# Reading an antibody interface on a lipocalin-like domain-containing protein

The surface this antibody Fv covers on its target, a lipocalin-like domain-containing protein, spans a helix, several strands and neighbouring loops. It is rich in lysines, with acidic and nonpolar side chains among them.

Target sequence: MKKTALLVLILLIQFSYSQETKISKAELLKAFNETIVQKEKGIINTNSNPWFTDNTNENYFKKDTITLKNAKSYKRDYCKIINWNFYKKDAFCIGNADYCNEPPSQKVTTENDWIKLNVEKEENYLIIELFNQNKLIDKFKILSLEKKESEYEKGKMDYILKLKRLTE

Starting Fv: VH: QVQLVQSGAEVKKPGASVKVSCKASGYDFTDFSIHWVRQAPGQRLEWMGWIDIKFVVTKYSQKFQGRVTITRDTSASTAYMELSSLRSEDTAVYYCAGFVTDLTVTDALEYWGQGTLVTVSS VL: DIQMTQSPSTLSASVGDRVTITCRASQSIDEDLAWYQQKPGKAPKLLIYDATSLQSGVPSRFSGSGSGTEFTLTISSLQPDDFATYYCQQYASRPYTFGQGTKVEIK

Binder residues carry the label VH or VL, and unlabelled residues belong to the target. Numbering is sequential along each chain, not by an antibody scheme. All structures and binding effects here are computed predictions, not laboratory measurements. Each step modifies the current lead, the best design up to that point.

## Step 1: VL S28W and D30E

With VL S28W and D30E in CDR-L1, the Fv is predicted to bind much more weakly. Originally, VL Ser28 only grazes Lys121, while VL Asp30 rests against Ser24 and forms a salt bridge with Lys121. The variant cannot be placed reliably on the target, so its contacts offer no explanation. Both replacements are dropped.

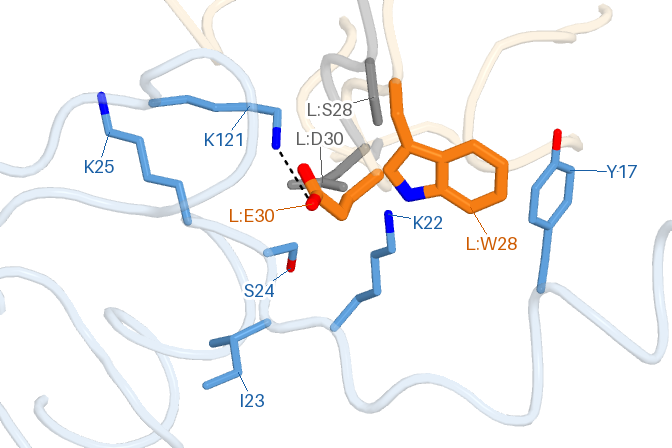
VL S28W and D30E near target Ser24 and Lys121, with old side chains gray, new ones orange and target residues blue. Only one of the repeated predictions is pictured each time, with dashes for its possible hydrogen bonds; some don't hold up in repeat predictions, and the text doesn't count them.

## Step 2: VH K54E

VH K54E in CDR-H2 gives tighter predicted binding and becomes the current lead. The old lysine sits close to the likewise positive Lys88. Glutamate instead forms salt bridges with Lys41 and Lys88, and both hydrogen-bonds to and lies against Tyr87. Turning repulsion into attraction probably explains the gain. The backbones of VH Thr30 and VH Val56 also gain hydrogen bonds to Lys88 and Asn134, respectively.

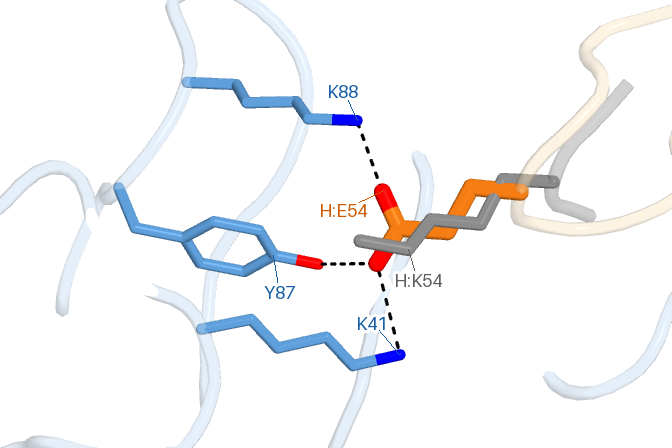
VH K54E with target Lys41, Tyr87 and Lys88.

## Step 3: VL D30N and R94L

Pairing VL D30N with R94L leaves predicted binding about the same. Salt bridges to Lys121 and Glu120 disappear, as does a hydrogen bond to Asn118, although the new side chains keep their packing. Leucine also removes a positive charge near Lys25, which may offset the losses. The current lead stays.

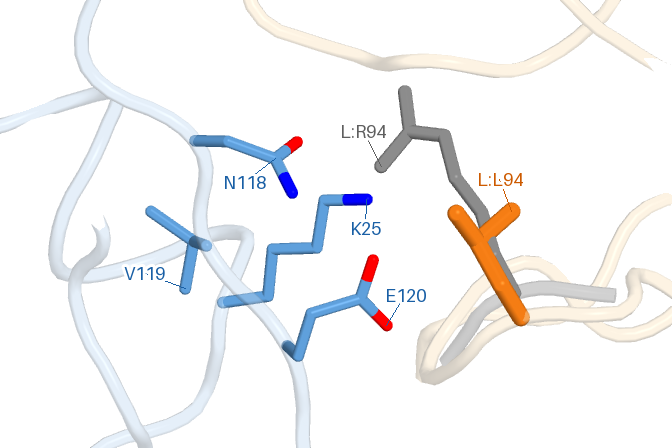
VL R94L with target Lys25, Asn118 and Glu120.

## Step 4: VH V105I and VL Y91D

The design carrying VH V105I and VL Y91D is predicted to bind more tightly, and both are kept. In CDR-H3, valine touches Lys30, Asn33 and Lys89, whereas isoleucine lies along the helix at Ala26, Leu29, Lys30 and Asn33. Its extra carbon plausibly fills this surface better, though the pairing leaves the credit uncertain. VL position 91 bonds to Lys25 through its backbone with either side chain. Elsewhere, VH Lys59 pairs with Glu120 and VL Asp30 with Lys22.

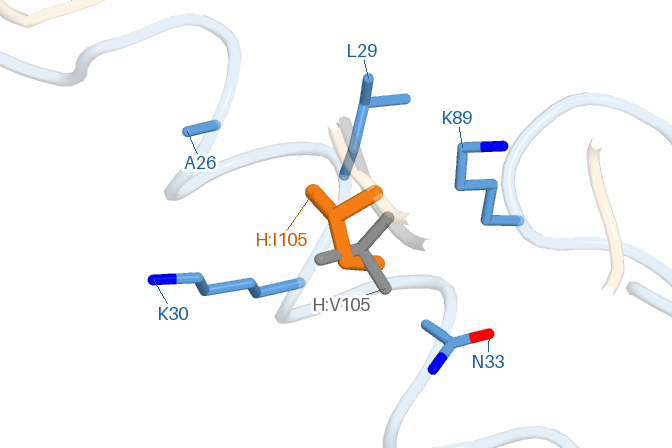
VH V105I with target Ala26, Leu29, Lys30, Asn33 and Lys89.

## Step 5: VH V56A

VH V56A makes no appreciable difference to modelled binding and is not adopted here. Valine and alanine alike merely brush Asn134, so this CDR-H2 side chain seems to contribute little.

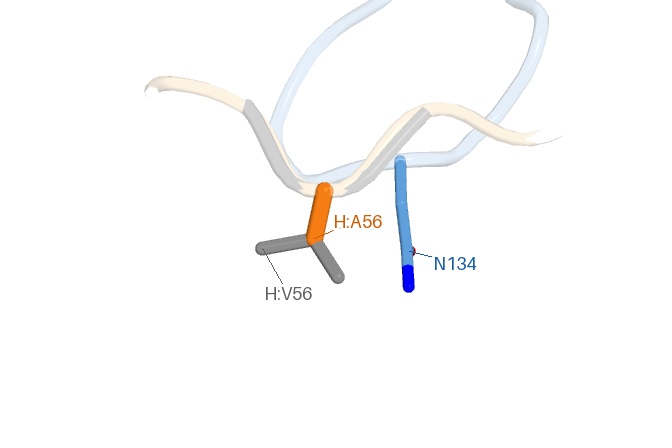
VH V56A beside target Asn134.

## Step 6: VH D102K and T104K

After VH D102K and T104K in CDR-H3, the Fv is expected to bind about as tightly as before. VH position 102 trades a salt bridge with Lys39 for packing against Lys88. VH position 104 keeps its hydrogen bond to Lys89, which uses the binder's backbone and so can survive a side-chain change. Neither lysine is carried forward.

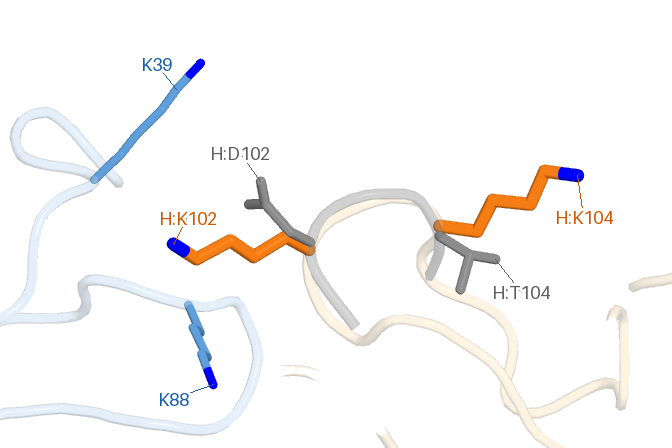
VH D102K and T104K with target Lys39 and Lys88.

## Step 7: VH D52N and VL S93T

VH D52N together with VL S93T weakens predicted binding sharply, and the pair is discarded. Asparagine still lies against Lys116 but lacks the charge for the salt bridge that VH Asp52 makes. Threonine preserves the hydrogen bond from VL Ser93 to the Lys121 backbone but loses the packing on that residue. Either loss could matter: a similar shape does not guarantee a similar interaction.

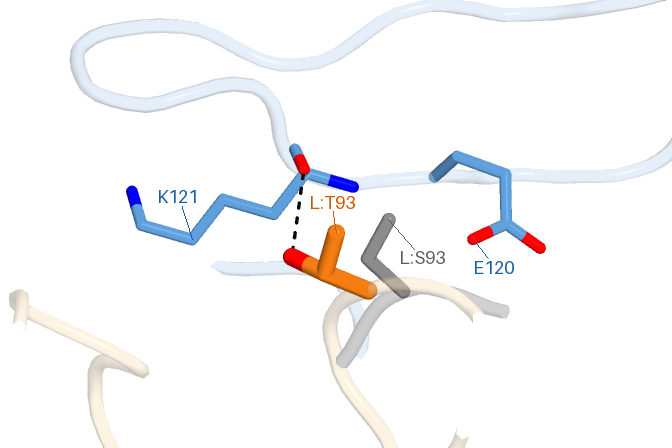
VL S93T with target Glu120 and Lys121.

## Step 8: VH V56A, VL A92V and VL R94K

Combining VH V56A with VL A92V and R94K yields a new current lead, predicted to bind more tightly. VL Ala92 contacts Lys121, while the larger valine packs against both Lys25 and Lys121, and its backbone hydrogen bond shifts from Lys121 to Lys25. VL Lys94 reproduces the arginine's contacts, including the Glu120 salt bridge. VH Ala56 still hardly meets Asn134.

Since VH V56A alone is neutral, the CDR-L3 replacements are the likelier source of the gain. It comes despite the loss of the salt bridges from VH Lys59 to Glu120 and from VL Asp30 to Lys22.

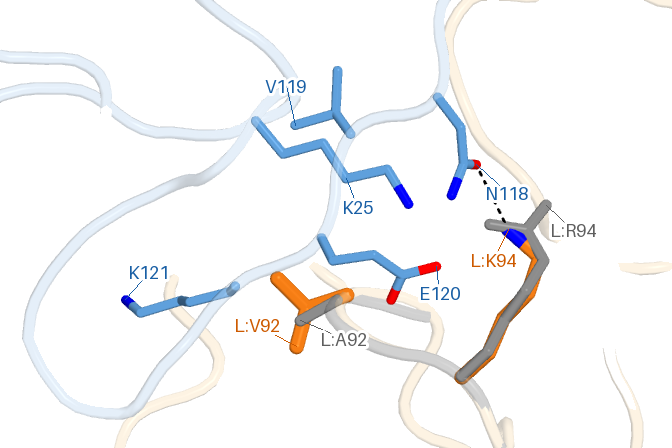
VL A92V and R94K with target Lys25, Asn118, Glu120 and Lys121.

## Step 9: VL D91E and Y96R

VL D91E and Y96R produce an Fv predicted to bind more weakly, so neither is kept. Glutamate retains the backbone bond to Lys25, but arginine loses the tyrosine's hydrogen bond to that lysine and finds no stable partner. A positive side chain may be unwelcome there. VH Ile105 also loses touch with Ala26 and Leu29.

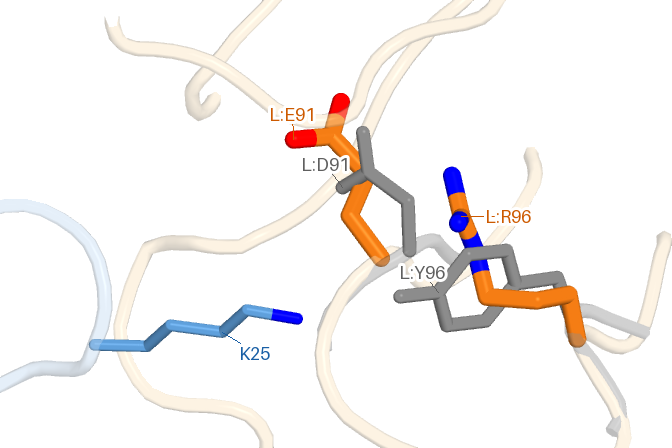
VL D91E and Y96R around target Lys25.

## Step 10: VH I105R

With VH I105R, computed binding is weaker and the current lead stands. Isoleucine's close fit along the helix gives way to glancing contact with Ala26, Leu29 and Lys89. This single replacement suggests that the site prefers a compact nonpolar side chain to a long, charged one.

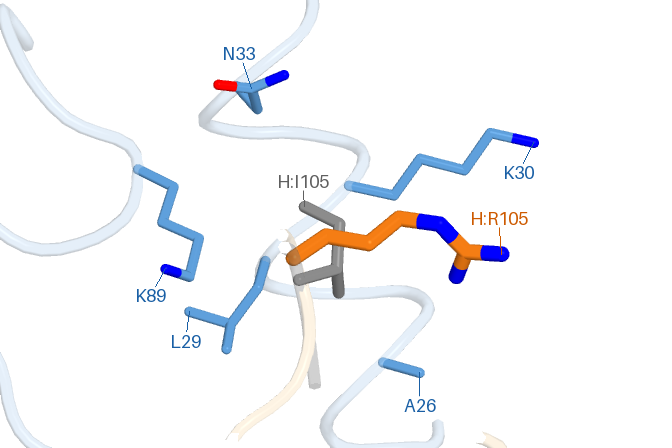
VH I105R with target Ala26, Leu29, Lys30, Asn33 and Lys89.

## Step 11: VL D32Q

VL D32Q in CDR-L1 leaves expected binding essentially unchanged and is set aside. Both aspartate and glutamine only skim Lys25 and Ala26, so the negative charge appears dispensable.

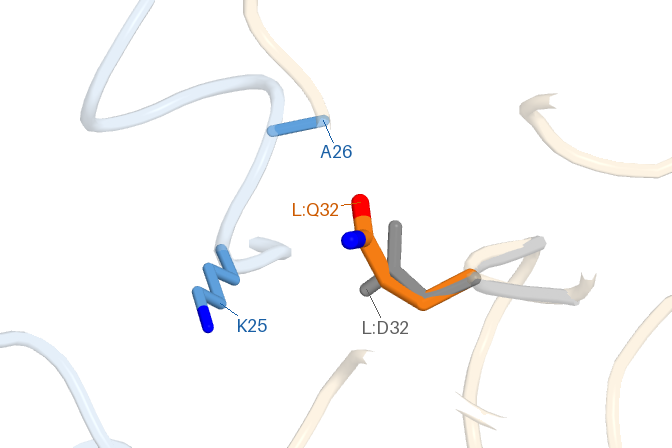
VL D32Q near target Lys25 and Ala26.

## Step 12: VL D32E

The VL D32E variant is predicted to bind about as well as the current lead, which is retained. The longer glutamate reaches the Ala26 backbone with a hydrogen bond where aspartate makes only marginal contact. An added bond need not help, perhaps because polar groups give up water to form it.

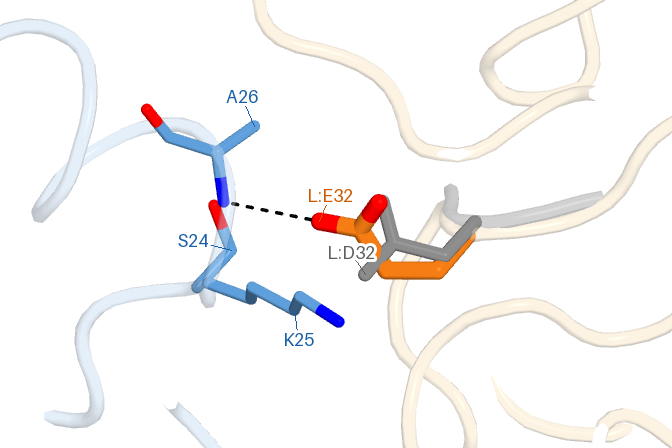
VL D32E with target Ser24, Lys25 and Ala26.

## Step 13: VH D102V and VL D91Y

VH D102V and the reversion VL D91Y have little net effect on predicted binding, and are not taken up. Valine exchanges the Lys39 salt bridge for contact with Lys88, while tyrosine keeps the backbone bond to Lys25. Tolerance of the reversion hints that VH Ile105 drives the gain in step 4, although the accompanying replacement prevents a clean test.

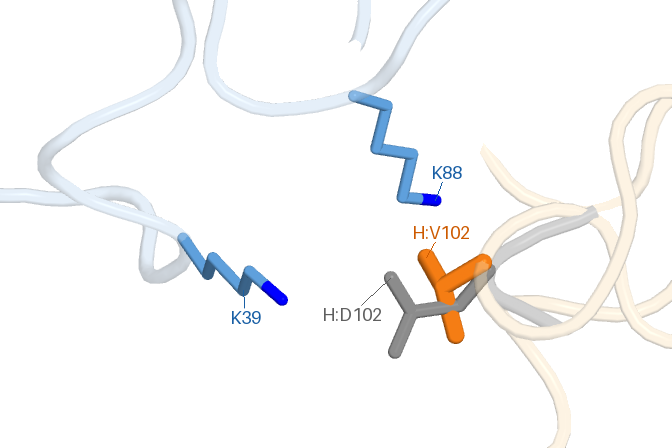
VH D102V with target Lys39 and Lys88.

## Step 14: VH A56S

Under VH A56S, modelled binding holds level, so alanine stays. Serine, like alanine and valine, scarcely reaches Asn134, and its hydroxyl gains no bond to the target.

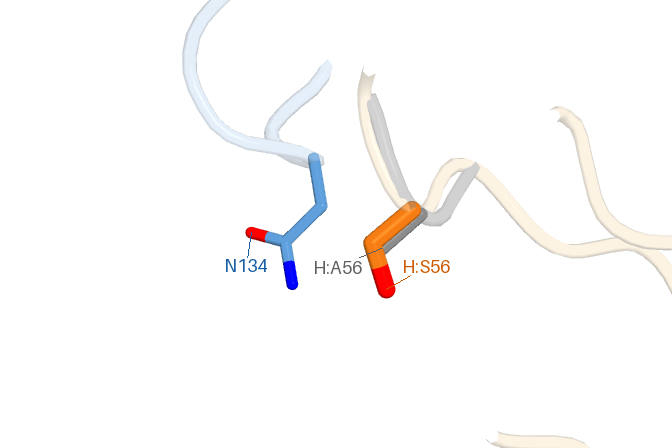
VH A56S beside target Asn134.

## Step 15: VL D32T

VL D32T is neutral for predicted binding and is not retained. Aspartate's faint contact with Lys25 and Ala26 gives way to no lasting contact at all, further suggesting that this position bears little load.

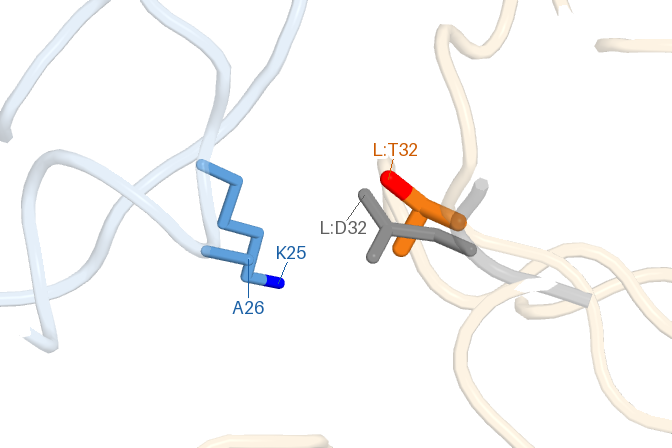
VL D32T with target Lys25 and Ala26.

## Step 16: VH D31W, VH E54W and VL S93I

An Fv with VH D31W, VH E54W and VL S93I is predicted to bind far more weakly, and all are rejected. VH Trp31, in CDR-H1, lies against Gly42, Tyr87 and Lys88 but forfeits the salt bridge to Lys88. VH Trp54 loses the bridges to Lys41 and Lys88 and only grazes Tyr87. VL Ile93 touches Lys121 without serine's hydrogen bonds to Glu120 and the Lys121 backbone. Nonpolar bulk seems a poor substitute for these polar contacts, though the individual effects cannot be separated.

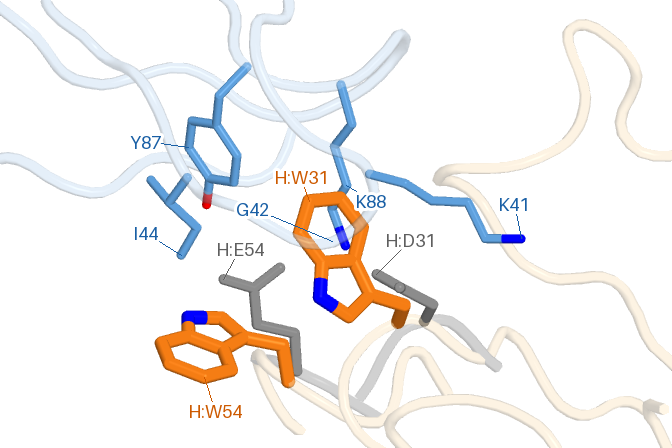
VH D31W and E54W with target Lys41, Gly42, Tyr87 and Lys88.

## The resulting design

The best design comes from step 8 and carries VH K54E, V56A and V105I with VL Y91D, A92V and R94K. It is predicted to bind much more tightly than the starting Fv, with a confidently modelled interface.

Final Fv: VH: QVQLVQSGAEVKKPGASVKVSCKASGYDFTDFSIHWVRQAPGQRLEWMGWIDIEFAVTKYSQKFQGRVTITRDTSASTAYMELSSLRSEDTAVYYCAGFVTDLTITDALEYWGQGTLVTVSS VL: DIQMTQSPSTLSASVGDRVTITCRASQSIDEDLAWYQQKPGKAPKLLIYDATSLQSGVPSRFSGSGSGTEFTLTISSLQPDDFATYYCQQDVSKPYTFGQGTKVEIK

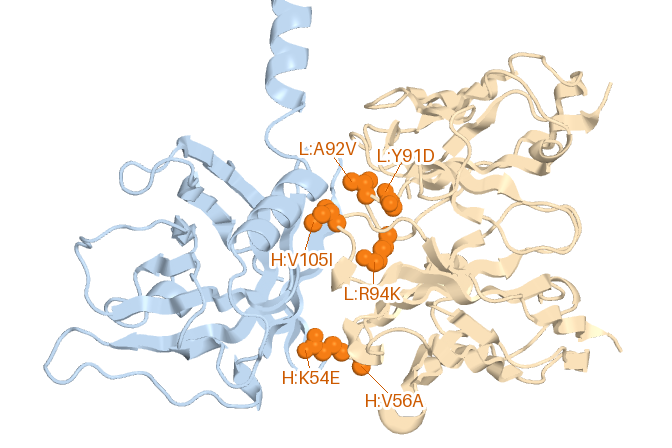
The whole final complex, with the target pale blue, the binder pale orange and side chains that differ from the start as orange spheres.

## What this target wants from a binder

The predictions favor acidic side chains facing Lys41, Lys88 and Lys116. The evidence is clearest for VH Glu54, while support for VH Asp31 and VH Asp52 comes from combined replacements. They also favor a branched nonpolar residue at VH 105 against the helix. VH Phe55 and VH Val57 pack around Lys116, though neither is varied.

In CDR-L3, the favored arrangement has VL Val92 against Lys25 and Lys121, a small hydrogen-bonding serine at VL 93, and VL Tyr96 bonded to Lys25. VH 56 and VL 32 tolerate every side chain tried, and VH 102 appears permissive too.

The models argue against positive charge at VH 54 or VH 105. Less certainly, because the changes come in groups, they disfavor arginine at VL 96, neutralizing VH Asp52, branching at VL 93, tryptophans in place of the acids around Lys88, and VL S28W paired with D30E.